Nanobody mutations against an SCP2 domain

The target is the SCP2 sterol-binding domain-containing protein from Acidimicrobiales: MPEFLSDEWIAALDEAAQADEHLRDLTADVELKVQQKVTGGPSGDVAYGLTISAGTVRVSSGPLQSADVRFQEDHETAAAIASGSLSAQEAFMTGRLRVGGNLQVLVDHTEVIAALHDVFGNVRAETPLTDRGTGA

Starting nanobody, numbered sequentially along the chain: EVQLAESGGGLVEPGGSLRLSCAASGRTFRVVARGWGRQAPGKQRELVATIFSDGSTLYVDSVKGRFTISRDNAKNTVYLQMNSLKPEDTAVYYCNALLGDDEGLYRYSWGQGTQVTVSS

All structures and outcomes here are computed, with no binding measurements behind them.

1. In the binder's CDR3, G104 makes a backbone hydrogen bond to target R70, and L105 lies against target R70, Q72, R98 and V99. What does G104Y+L105V do? It underperforms in silico, so the starting design remains the reference. No reliable bound structure emerges. The loop may need glycine's flexibility or leucine's reach, but the paired mutations cannot be separated.

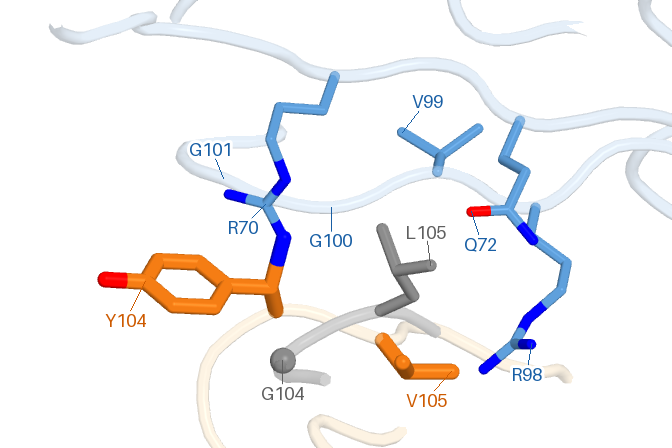
G104Y+L105V near target R70, Q72, R98 and V99, with old side chains gray, new ones orange and target residues blue. These views use one predicted model apiece and draw its polar contacts as dashes; the text goes by what most predictions agree on, which may be fewer bonds.

2. Binder L98 touches target F92, while binder Y106 pairs backbone to backbone with target V99 and touches target L103. How does L98F+Y106L compare? The predicted gain is large, and this variant becomes the reference. Binder F98 reaches both F92 and L103 of the target, and L106 keeps the tyrosine's contacts. Elsewhere, binder V32 meets target L103, binder E103 trades its bond to target R70 for a salt bridge with target R98, and binder L105 leaves R70. The pair probably fits this hydrophobic patch more closely, though neither mutation can take sole credit.

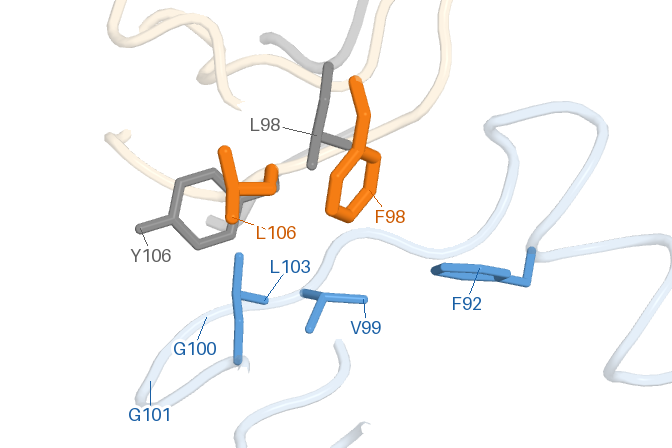
L98F+Y106L beside target F92, V99 and L103.

3. Binder F98 rests on target F92 and L103, and binder Y108 on target F92 and M93. What follows from F98W+Y108N? Computed binding goes down sharply, and the complex cannot be modelled with confidence. Tryptophan may crowd the patch, while small, polar asparagine would cover it poorly.

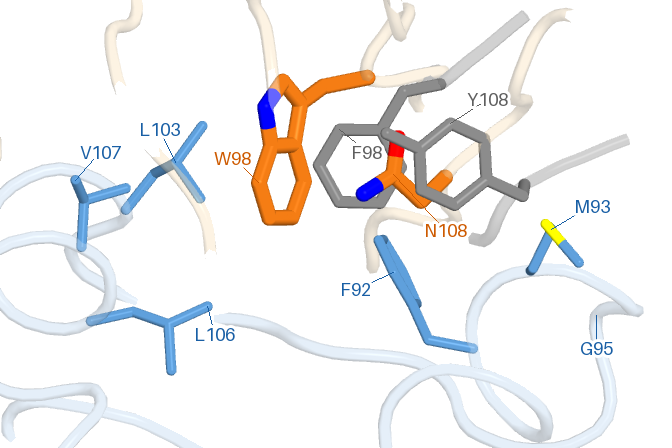
F98W+Y108N with target F92, M93 and L103.

4. Binder R107, in CDR3, lies against target R98. How does R107Y fare? It is predicted to bind better and is carried forward as the reference. Tyrosine still lies against R98, probably replacing repulsion between positive charges with a favorable contact between ring and arginine. Binder E103 and L105 return to target R70, while E103's salt bridge and the contacts of binder V32 and F98 with target L103 disappear.

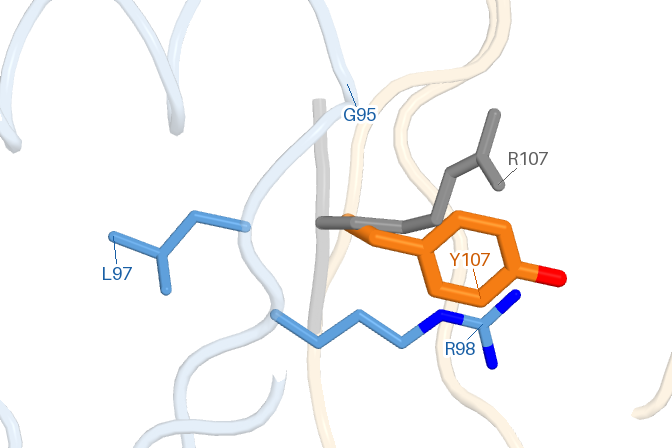
R107Y beside target G95, L97 and R98.

5. With binder Y107 resting on target R98, what is the effect of Y107H? The result is a predicted loss. Histidine keeps the contact and adds a hydrogen bond to R98, but binder E103 and L105 lose touch with target R70. A broad ring face seems to matter more here than a hydrogen bond.

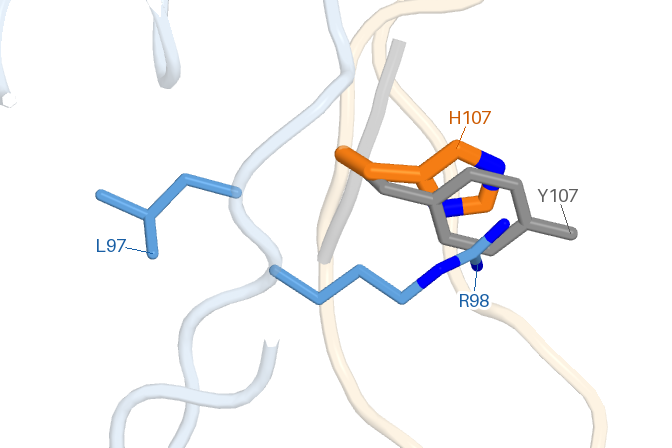
Y107H next to target L97 and R98.

6. Binder F98 contacts target F92, and binder E103 has a backbone hydrogen bond to target R70. Where does F98M+E103Y stand? It underperforms the reference in silico. Both contacts persist, so they do not explain the drop. Losing either the ring at 98 or the negative charge near the target's arginines could contribute.

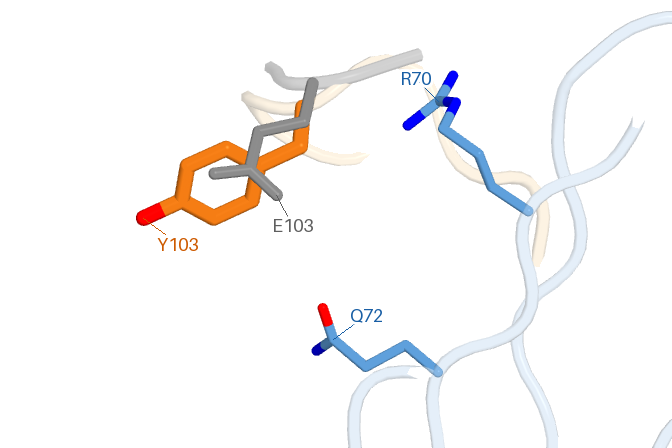
E103Y, one mutation of the pair, near target R70 and Q72.

7. Binder Y107 meets target R98. What happens when Y107F removes its hydroxyl? Computed binding is about level, and the reference keeps tyrosine. Phenylalanine makes the same contact, suggesting that the ring does the work.

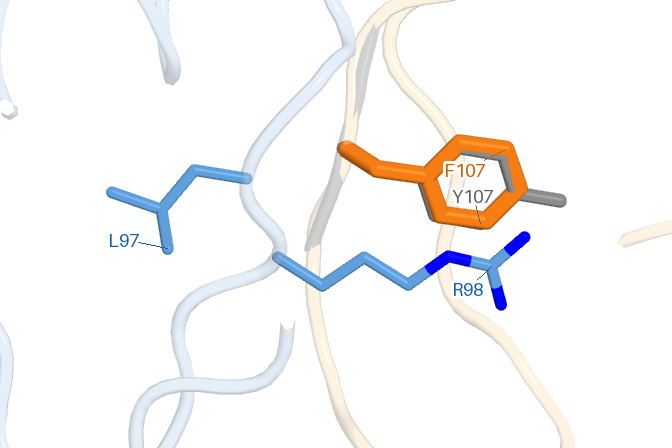
Y107F alongside target L97 and R98.

8. Binder Y107 lies on target R98, and its neighbor Y108 covers target F92 and M93. What comes of Y107Q+Y108V? This variant is predicted to bind much worse. Glutamine touches target R98 and G95 and hydrogen-bonds to the G95 backbone, while valine still meets F92 and M93. The smaller side chains probably cover less surface than the rings did, though their shares of the loss are unknown.

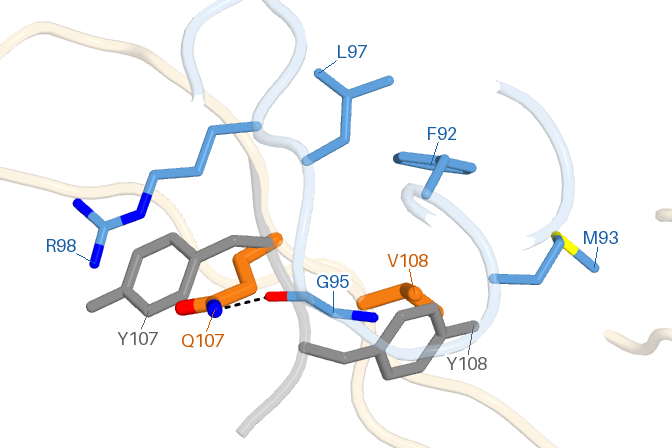
Y107Q+Y108V with target F92, M93, G95 and R98.

9. In CDR3, binder D101 forms a salt bridge with target R98, and binder L106 pairs with the backbone of target V99. How does D101Y+L106R perform? It brings a large predicted loss, with no dependable placement on the target. Tyrosine cannot form the salt bridge, and arginine would put a charge near hydrophobic residues, so either could be responsible.

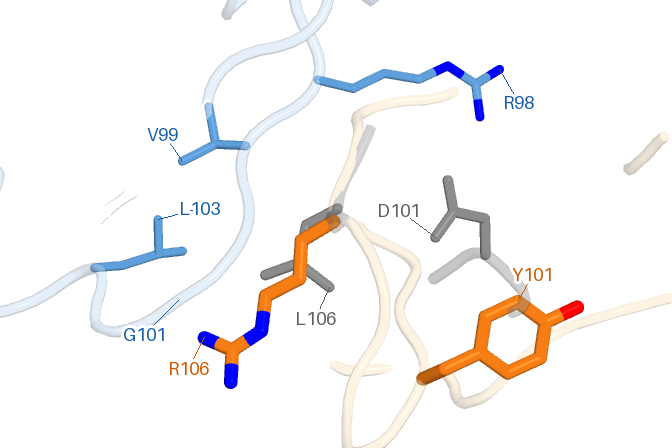
D101Y+L106R near target R98, V99 and L103.

10. Binder Y107 sits against the positively charged target R98. What does a negative charge, from Y107E, do there? Computed binding falls steeply, and the binding mode becomes uncertain. Opposite charge alone evidently cannot replace the ring, perhaps because binder D101 already pairs with that arginine.

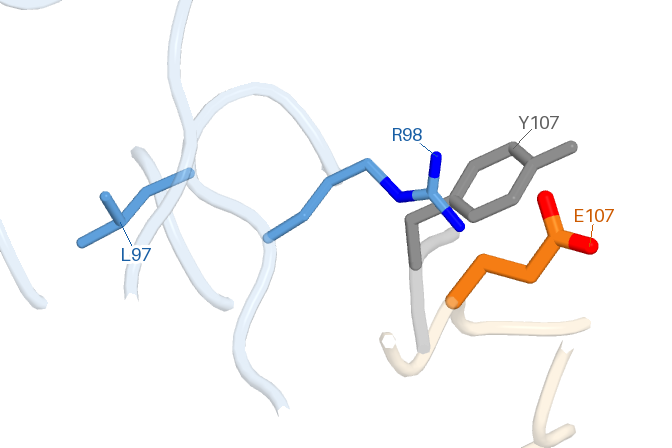
Y107E by target L97 and R98.

11. Binder L105 spans target R70, Q72, R98 and V99, with binder Y107 also on R98. What is the outcome of L105T+Y107A? It underperforms badly in silico and yields no trustworthy complex. Both side chains shrink, which likely strips away much of the packing around target R98.

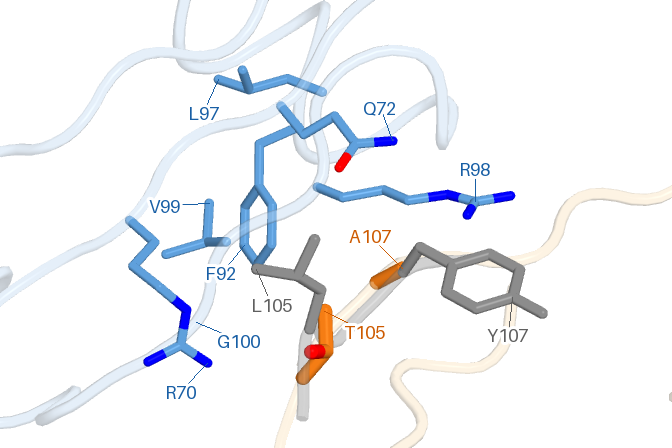
L105T+Y107A amid target R70, Q72, R98 and V99.

12. Binder F98 lies against target F92. How does F98W do alone? The predicted loss is large. Tryptophan still touches F92, so the contacts offer no explanation, but its larger ring system may fit poorly. This mutation could by itself account for the drop in variant 3, although that had an earlier reference.

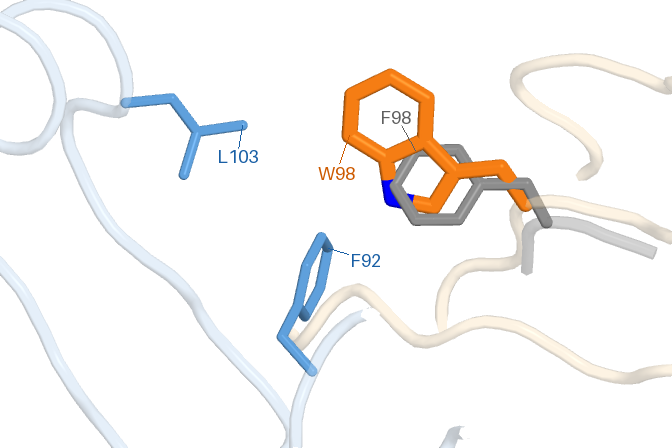
F98W beside target F92 and L103.

13. Binder E103 makes a backbone hydrogen bond to target R70, and binder Y107 contacts target R98. What results from E103Q+Y107E? Computed binding goes far down, and no convincing bound arrangement appears. Y107E alone behaves likewise, so little can be learned about E103Q beyond its failure to compensate.

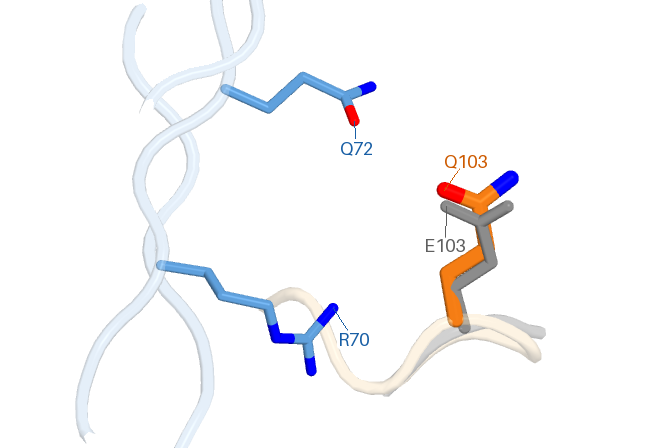
E103Q, one mutation of the pair, close to target R70 and Q72.

14. Binder L105 touches target R70, Q72, R98 and V99, and binder Y108 touches target F92 and M93. How does L105H+Y108L compare? It is predicted to bind far worse. Histidine keeps all of those partners except R70, and L108 retains F92 and M93, but binder F98 loses target F92. One or both mutations may unsettle the loop's seating on the hydrophobic patch.

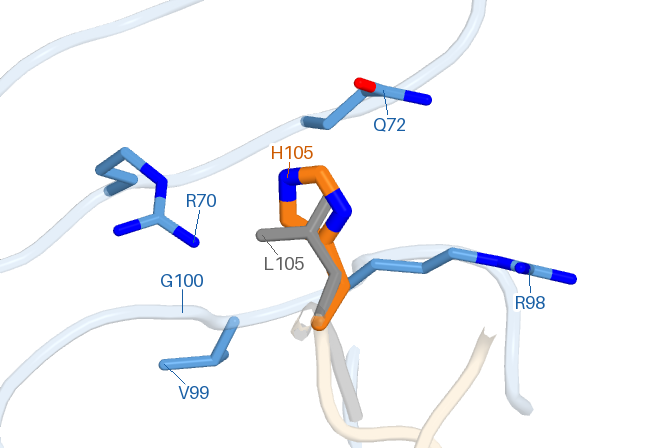
L105H, one mutation of the pair, among target R70, Q72, R98 and V99.

15. Binder L106 pairs with the backbone of target V99, and binder Y107 rests on target R98. What happens when L106Y+Y107R restores the starting residues? The variant underperforms in silico, leaving the reference unchanged. Y106 keeps the backbone pairing and touches target L103, while R107 lies against target R98. Binder E103 forms a salt bridge with R98, and the backbone bond to target R70 passes from E103 to binder G104. Renewed repulsion between the arginines is a likely cause, consistent with variant 4.

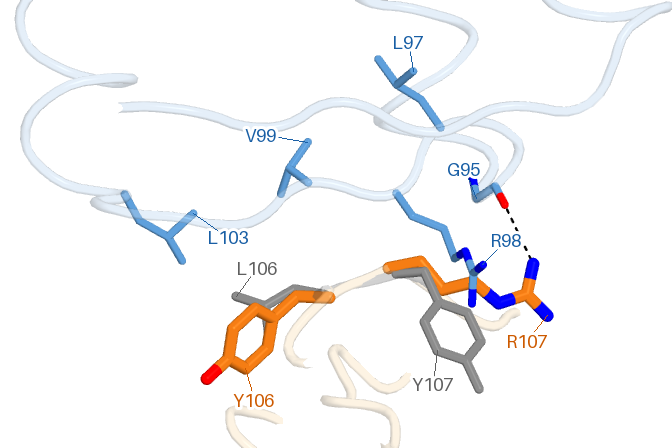
L106Y+Y107R with target R98, V99 and L103.

The best design overall is variant 4, carrying L98F+Y106L+R107Y, with a confidently modelled interface and a large predicted gain over the start: EVQLAESGGGLVEPGGSLRLSCAASGRTFRVVARGWGRQAPGKQRELVATIFSDGSTLYVDSVKGRFTISRDNAKNTVYLQMNSLKPEDTAVYYCNAFLGDDEGLLYYSWGQGTQVTVSS

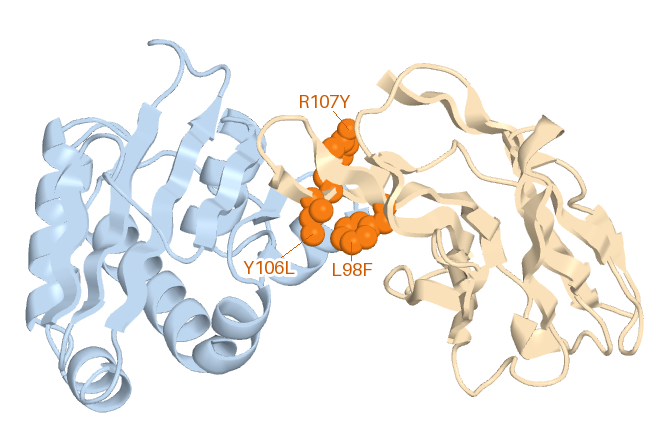
The final complex, with the target pale blue, the binder pale orange and the side chains of L98F+Y106L+R107Y as orange spheres.

The predictions favor a CDR3 that covers both the target's helical patch at F92 and M93 and its strand residues R70, Q72, R98 and V99. On the helix, they favor phenylalanine at binder 98 and tyrosine at 108. The unmutated framework adds L47 against target M93, and W110, which bonds to the M93 backbone and touches target T94.

Along the strands, the favored binder has leucine at 105, leucine at 106 with its backbone paired to target V99, and a salt bridge from D101 to target R98. Binder E103 and G104 are also retained near target R70. These residues, like Y108, change only in paired mutations, so their individual importance is less certain.

The clearest preference is for tyrosine or phenylalanine at binder 107, against target R98. The predictions argue against histidine or either charge there, against tryptophan at binder 98, and, more tentatively, against smaller or more polar side chains at binder 105 and 108.